The target is a PRC-barrel domain-containing protein from Chloroflexales.

Target sequence: MLLSLHATVYCHTTPCGVVSGVFFDRPSLRLTSILVQEQGLLAAERLVPVLAIDSVTDNTITLTITDDEFTECDPFSEPIEMYHLDPEPSTAIQLPLLRRHARVMASNGRIGRVSALHLDADWRIVAILLHRGYWWGSRDISIPIHLVATIDEFLVTLTVRRDEIASLAAKQ

Starting minibinder sequence: MEELEYYKDSYKAFYKYAFARMDKLDEENGGKYNEEVEKIFDKLNEKLLEYRDLYYEQLRKELQ

A model of the two together, with the target as the first chain:
Amino acid sequence: MLLSLHATVYCHTTPCGVVSGVFFDRPSLRLTSILVQEQGLLAAERLVPVLAIDSVTDNTITLTITDDEFTECDPFSEPIEMYHLDPEPSTAIQLPLLRRHARVMASNGRIGRVSALHLDADWRIVAILLHRGYWWGSRDISIPIHLVATIDEFLVTLTVRRDEIASLAAKQ
Amino acid sequence: MEELEYYKDSYKAFYKYAFARMDKLDEENGGKYNEEVEKIFDKLNEKLLEYRDLYYEQLRKELQ
Repeated sequence: MLLSLHATVYCHTTPCGVVSGVFFDRPSLRLTSILVQEQGLLAAERLVPVLAIDSVTDNTITLTITDDEFTECDPFSEPIEMYHLDPEPSTAIQLPLLRRHARVMASNGRIGRVSALHLDADWRIVAILLHRGYWWGSRDISIPIHLVATIDEFLVTLTVRRDEIASLAAKQ
Repeated sequence: MEELEYYKDSYKAFYKYAFARMDKLDEENGGKYNEEVEKIFDKLNEKLLEYRDLYYEQLRKELQ
């Protein structure tokens, strides 16, 4: 399934927000929650567990919960609650979070921004999609997850060079 | 502490600004490639990392 990082989120038939990021388990790359930015509010982002997702279509996510139930989802405002589970004292904080607009860097330079994730039936990331890259026009390019070195909140790094990505894009 | 709150508020304020700016630029650019727009995205993302890293470093220190 294809999950857009700009998808409109519906609580049944009522729009309740827009995706702004995803949380995942680093060892398995399995999505655990999506961040949904509420409509009409400046800062409120809510954690919606993937179990509450009914369907994922093109640019739309439909939840199994109502808008009232959505407003009771945990707000995401403090990374400290997420950090306490795994931190070592000398280790820099790196949330298992990928946000909309995250930069994608090949081994030899910038190639674009992440637009979507390709997921399997178990919510595992199998590919990332680049939208509107420098070299290959306006088409999304699927990058298999085995070519991804790291995923951070605002940055995805690849193990391959830009010209290798251009070759991959030509085959799609 | 007040220092942690300062870094947190600075990061969150810039995050809101940067995301709103990037969303608006995408909309105005009609989803087309534009190198000047991409340079703006790069600068905003670099600043986001700077603000976040300052906040997360202060948080890490205060947890110890």

All structures and outcomes here are computed rather than measured, with each edit's effect inferred from how a predicted interface is rated.

## Mutant 1: F41Y+E46D

F41Y+E46D, in the binder's second helix, improves predicted binding. Tyr41 rests against target Arg113 as the phenylalanine did. Glu46 only grazed target Arg103, whereas the shorter Asp46 forms a salt bridge with it. That charge pair is a plausible source of the gain, although the edits are not tested separately. Both are carried forward in the parent sequence, the best design so far.

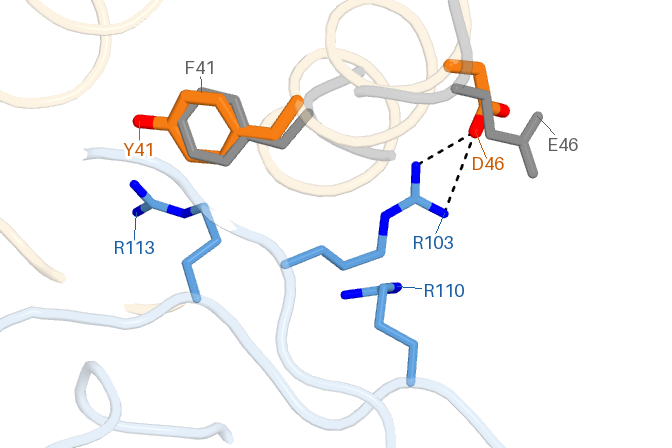
F41Y+E46D beside target Arg103, Arg110 and Arg113, with old side chains gray, new ones orange and target residues blue. Only one of the repeated predictions is pictured each time, with dashes for its possible hydrogen bonds; the description keeps to bonds found in a majority of the models.

## Mutant 2: D42E+R52F

With D42E+R52F, both in helix 2, predicted affinity falls sharply. In the parent sequence, Asp42 pairs with target Arg103 and Arg110, and Arg52 with target Asp152 and Glu153. The mutant cannot be placed reliably, so its contacts are unknown. Lengthening the acid or removing the positive charge could each upset this pairing, and neither edit is kept.

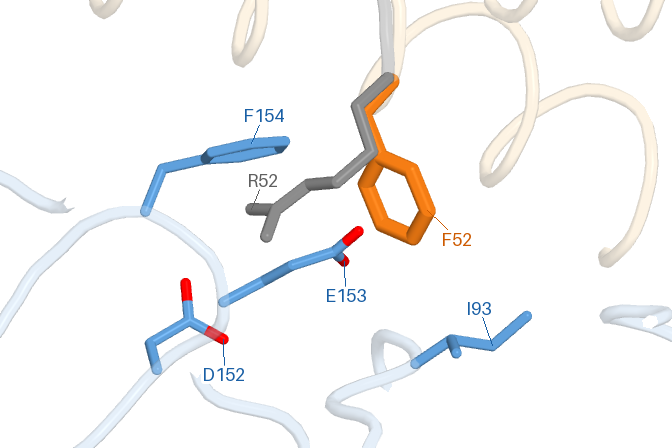
R52F, laid onto the parent's pose, near target Ile93, Asp152, Glu153 and Phe154.

## Mutant 3: Y11I

Y11I, in helix 1, greatly reduces predicted binding and is dropped. The binder's Tyr11 donates a hydrogen bond to target Glu153, and isoleucine has neither the hydroxyl nor the reach of the ring. No dependable pose emerges, so we cannot tell which loss matters more.

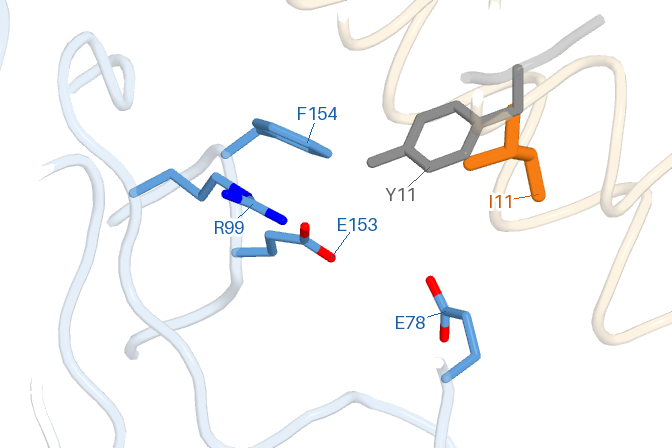
Y11I with target Glu78, Arg99, Glu153 and Phe154.

## Mutant 4: D42A

The modelled interface deteriorates badly with D42A. The binder's Ala42 makes a backbone hydrogen bond to target Arg103 but cannot replace the salt bridges to Arg103 and Arg110. Binder Glu38 also loses its bridge to Arg110. This single edit suggests that the arginine patch needs a carboxylate here, and Asp42 stays.

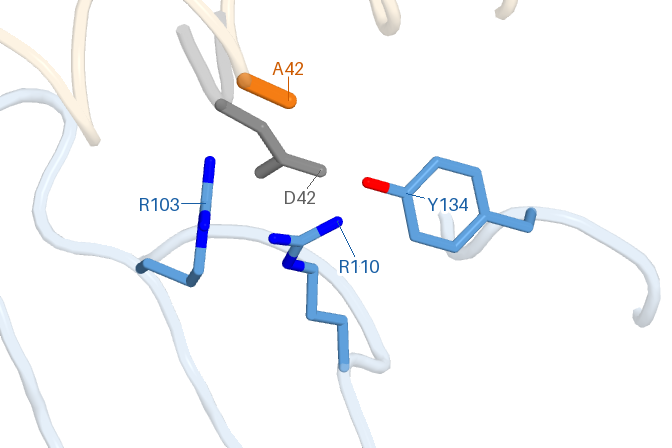
D42A next to target Arg103, Arg110 and Tyr134.

## Mutant 5: N45T

Predicted affinity rises with N45T, in helix 2. The binder's Asn45 hydrogen-bonded to the backbone of target His101, while Thr45 lies against target Arg103. A compact, branched side chain may fit that arginine's flank well enough to outweigh the lost bond. Distant changes could also contribute, since binder Asp26 gains a hydrogen bond to target His131, and binder Arg60 to the target backbone at Glu88 and Thr91. N45T joins the parent sequence.

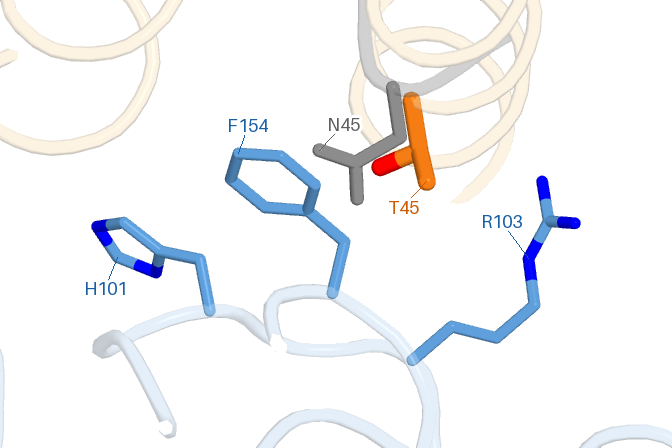
N45T among target His101, Arg103 and Phe154.

## Mutant 6: R52W+Y55P

R52W+Y55P causes a large drop in predicted binding and is discarded. In the parent sequence, Arg52 bridges to target Asp152 and Glu153, and Tyr55 leans on target Glu78. The mutant's placement is too uncertain to read contacts from. Tryptophan removes the complementary charge and proline probably distorts helix 2, so either could be responsible.

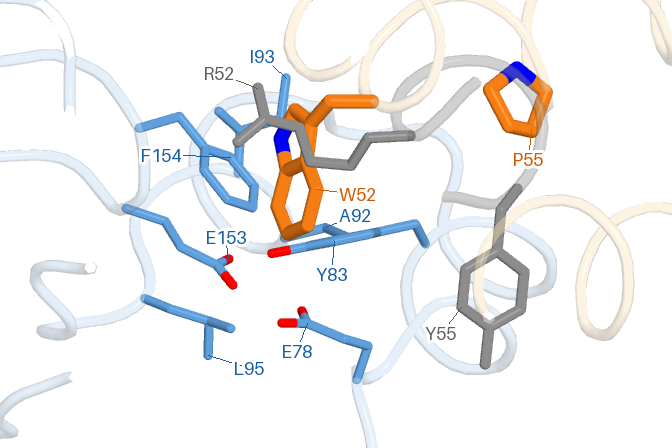
R52W+Y55P with target residues including Glu78, Ile93, Glu153 and Phe154.

## Mutant 7: F19V+R60L

Predicted binding is reduced by F19V+R60L. On binder helix 1, Phe19 nestles among target Arg99, Arg100, His101 and Phe154, but the smaller valine hardly reaches Arg100 and His101. Near the end of helix 2, Leu60 touches target Ala92 and Ile93 but gives up the arginine's hydrogen bonds to the target backbone. Both losses are plausible costs, and the parent sequence stands.

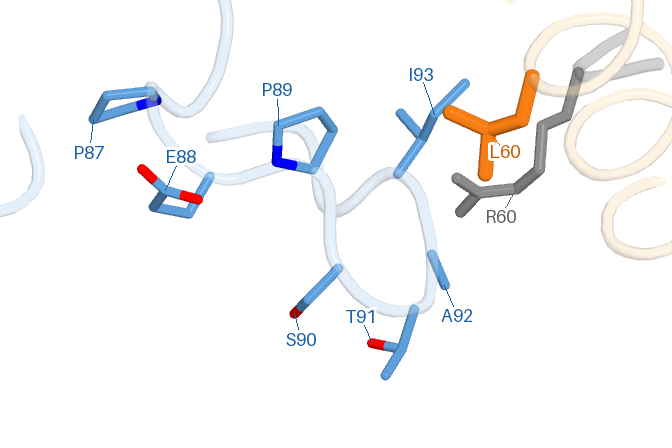
R60L along the target stretch from Pro87 to Ile93.

## Mutant 8: Y15K+G31S

The modelled interface improves with Y15K+G31S. On helix 1, Tyr15 hydrogen-bonded to target Arg99 and touched Phe154. Lys15 keeps the Phe154 contact and forms salt bridges with target Glu78 and Glu153, which appear to outweigh the like charge of nearby Arg99. The binder's Lys8, Tyr11 and Lys12 also settle against Glu78, although Lys12 loses its bridge there and Arg52 its bridge to Glu153.

Ser31, in the binder's connecting loop, only skims the target around Arg132, as the glycine did. The lysine is therefore the likelier contributor, though it is not tested alone. Both edits enter the parent sequence.

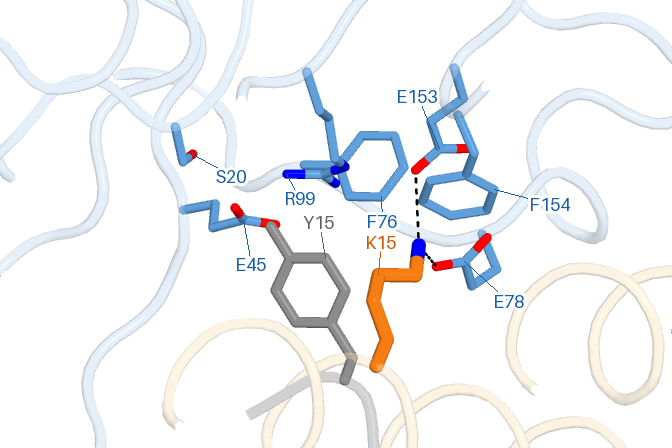
Y15K with target residues including Glu78, Arg99, Glu153 and Phe154.

## Mutant 9: L49I+Q58E

L49I+Q58E, in helix 2, lowers predicted affinity and is not retained. Ile49 meets target Phe154 as the leucine did, and binder position 58 has no lasting contact in either form. On helix 1, Lys8, Tyr11 and Lys12 lose their packing against target Glu78, but the contacts at the edited sites do not explain the decline.

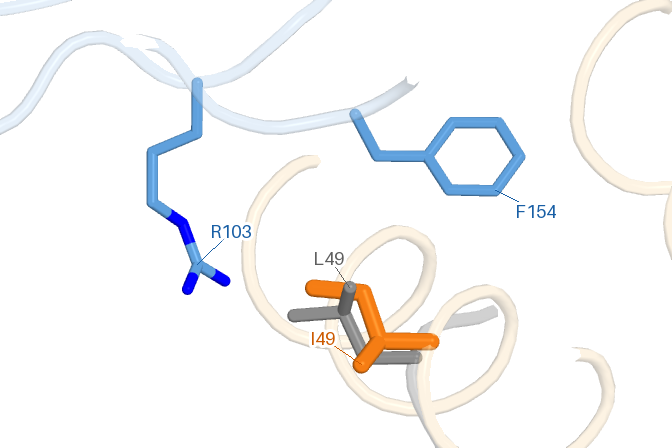
L49I beside target Arg103 and Phe154.

## Mutant 10: D23S+L59F

With D23S+L59F, the modelled interface deteriorates. On helix 1, Asp23 forms a salt bridge with target Arg100, hydrogen-bonds to His101 and touches His6, whereas serine scarcely reaches Arg100. On helix 2, Leu59 contacts target Pro79, Ile80 and Ile93, while phenylalanine keeps only Ile80, perhaps because its rigid ring fits poorly. Either loss could matter, and both edits are set aside.

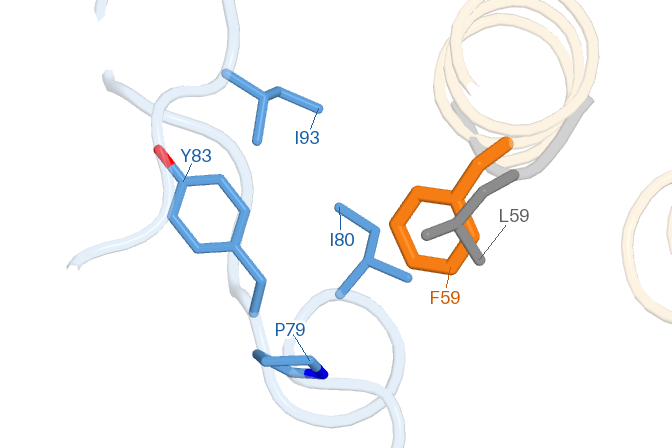
L59F near target Pro79, Ile80, Tyr83 and Ile93.

## Mutant 11: E38R+L63A

E38R+L63A leaves predicted binding essentially unchanged. The binder's Glu38 pairs with target Arg110, Arg113 and Arg132, while Arg38 lies against target Tyr134 instead. At the binder's tail, Ala63 finds target Met82, where leucine had no stable contact. Binder Asp46 also gains a bridge to Arg110, so compensation may explain why the charge reversal is tolerated. The parent sequence is retained.

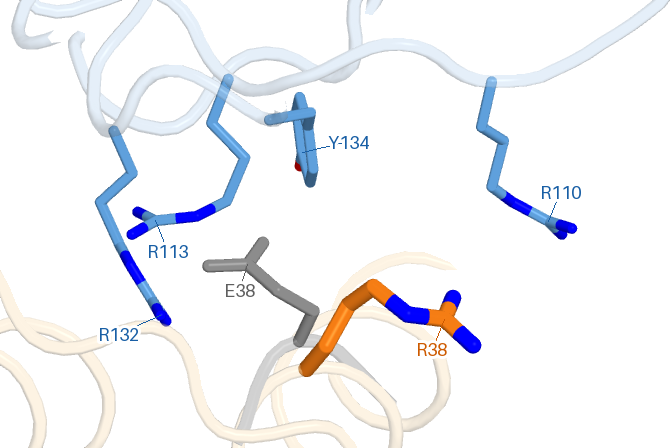
E38R with target Arg110, Arg113, Arg132 and Tyr134.

## Mutant 12: D42F+Y56R

Predicted affinity falls steeply with D42F+Y56R. The binder's Phe42 still touches target Arg103 and Arg110 but cannot form the aspartate's salt bridges. Further along helix 2, Arg56 trades the tyrosine's packing against target Pro79 and Ile93 for contacts that include bridges to Glu78 and Glu153. Given D42A, losing the acid could be enough to explain the fall, leaving the effect of Arg56 uncertain. Neither edit is kept.

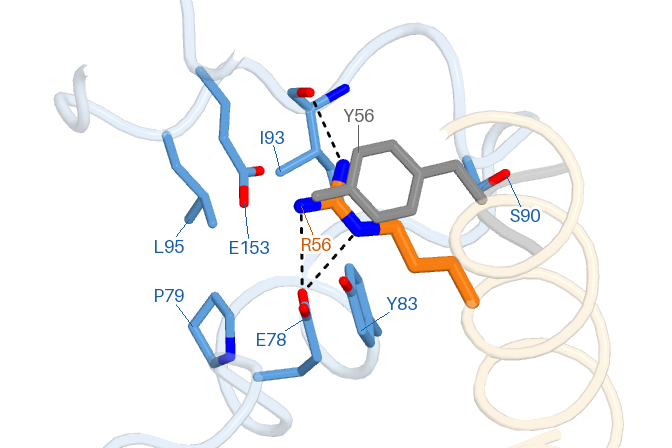
Y56R with target residues including Glu78, Pro79, Tyr83, Ile93 and Glu153.

## Mutant 13: Y11F+F19W

Y11F+F19W, both in helix 1, reduces predicted binding and is dropped. Phe11 keeps the tyrosine's contacts with target Glu78 and Phe154. Trp19 keeps all the phenylalanine's partners and adds a hydrogen bond to the backbone of target Arg100. These contacts do not account for the loss, though the missing hydroxyl or the bulkier ring may carry a cost.

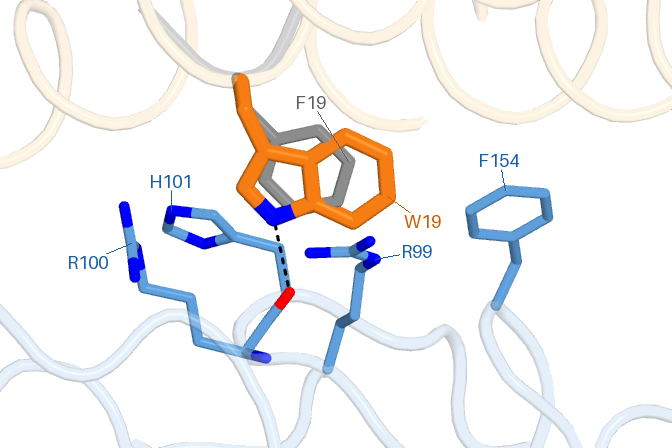
F19W among target Arg99, Arg100, His101 and Phe154.

## Mutant 14: Y11R+K32D

The modelled interface deteriorates severely with Y11R+K32D. The binder's Arg11 replaces aromatic packing against target Glu78 and Phe154 with salt bridges to Glu78 and Glu153. Binder Lys15 loses its own bridge to Glu153, suggesting that the neighbouring cations compete. In the binder's loop, Asp32 lacks the backbone hydrogen bond that Lys32 made to target Arg132. The two effects cannot be separated, and the parent sequence stands.

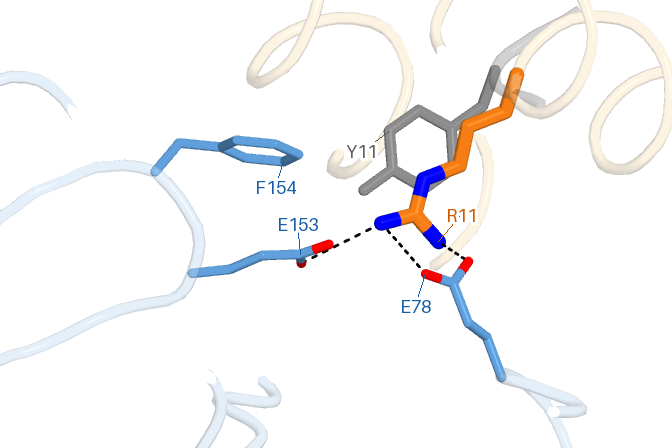
Y11R beside target Glu78, Glu153 and Phe154.

## Mutant 15: F19W+R52Y

F19W+R52Y sharply lowers predicted affinity and is discarded. The binder's Trp19 occupies the phenylalanine's site and also reaches target Ser20. Tyr52 rests against target Glu153 and Phe154 but lacks the arginine's bridge to Asp152, and binder Leu49 loses contact with Phe154. The fall is larger than in the other Trp19 mutant, which points toward position 52 without isolating it.

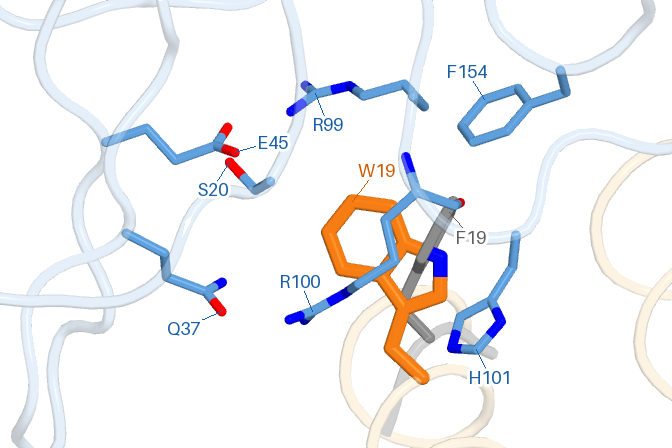
F19W with target residues including Ser20, Arg99, Arg100, His101 and Phe154.

## Mutant 16: E35D+T45I

Predicted binding holds about level with E35D+T45I, both in helix 2. Glu35 only brushed target Arg110, and Asp35 makes no persistent contact. Ile45 sits against target Arg103 as threonine did, suggesting that a branched shape matters more here than the hydroxyl. The edits are not carried forward.

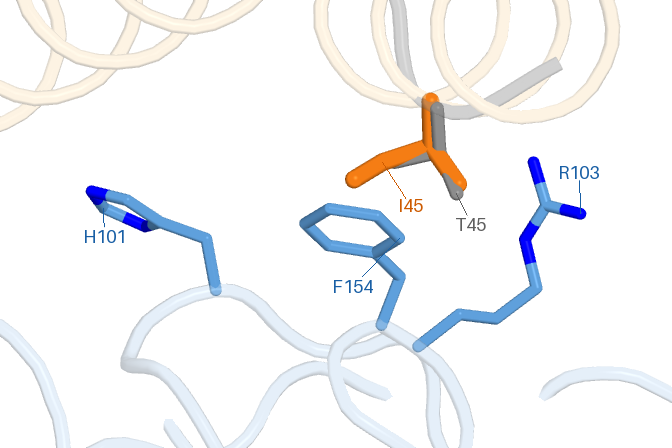
T45I near target His101, Arg103 and Phe154.

## Mutant 17: K15M+Y55H

K15M+Y55H greatly reduces predicted binding. The binder's Met15 lies against target Arg99 and, being neutral, cannot make the lysine's bridges to Glu78 and Glu153. His55 only grazes target Glu78, where tyrosine covered both Glu78 and Pro79. This fits a preference for positive charge at binder position 15, although the smaller ring at 55 may share the blame. Neither edit is adopted.

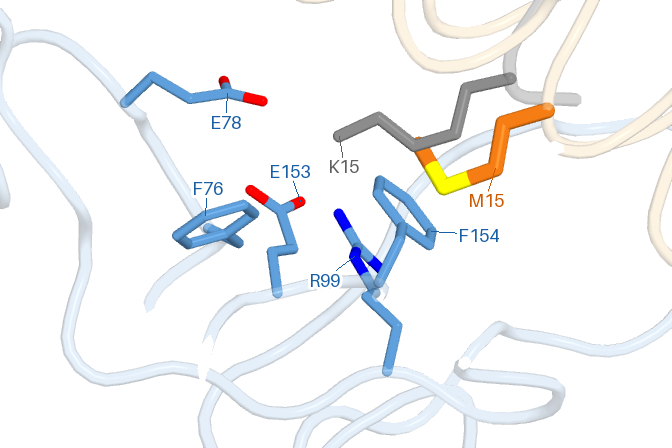
K15M with target Phe76, Glu78, Arg99, Glu153 and Phe154.

## The resulting design

The best design is mutant 8, which carries Y15K+G31S+F41Y+N45T+E46D. Its predicted binding is much improved over the start, and its interface is modelled with confidence.

Final sequence: MEELEYYKDSYKAFKKYAFARMDKLDEENGSKYNEEVEKIYDKLTDKLLEYRDLYYEQLRKELQ

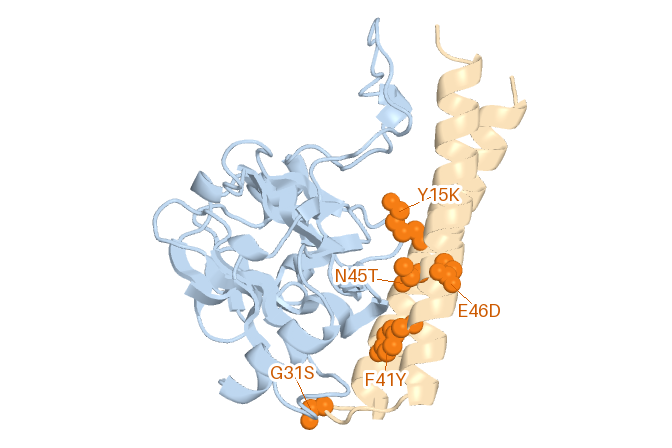
The final complex, with the target pale blue, the binder pale orange and side chains that differ from the start as orange spheres.

## What the target wants

The predictions favor binder acids facing the target's arginines. Asp42, against target Arg103 and Arg110, has the clearest support. Binder Asp46 also engages Arg103, while Asp23 pairs with target Arg100 and Asp26 with target Arg113 and Arg132. The binder's Glu38 seems more negotiable. Opposite the target's acidic Glu78, Asp152 and Glu153, the preference reverses, favoring Lys15 and Arg52 on the binder.

Around these charges, the favored side chains supply shape. On the binder, Phe19 covers target Arg99 to His101 and joins Tyr11, Leu48 and Leu49 around target Phe154. Threonine or isoleucine at binder position 45 suits target Arg103, and binder Tyr55, Tyr56 and Leu59 cover the target's Pro79, Ile80 and Ile93 patch.

The predictions disfavor removing the charge at binder positions 15, 23, 42 or 52, replacing Tyr11, resizing Phe19 or putting proline in helix 2. Of these, only the costs at positions 11 and 42 are isolated by single edits. Extra salt bridges alone do not ensure a better modelled interface, particularly when they come at the expense of existing charge pairs or aromatic packing.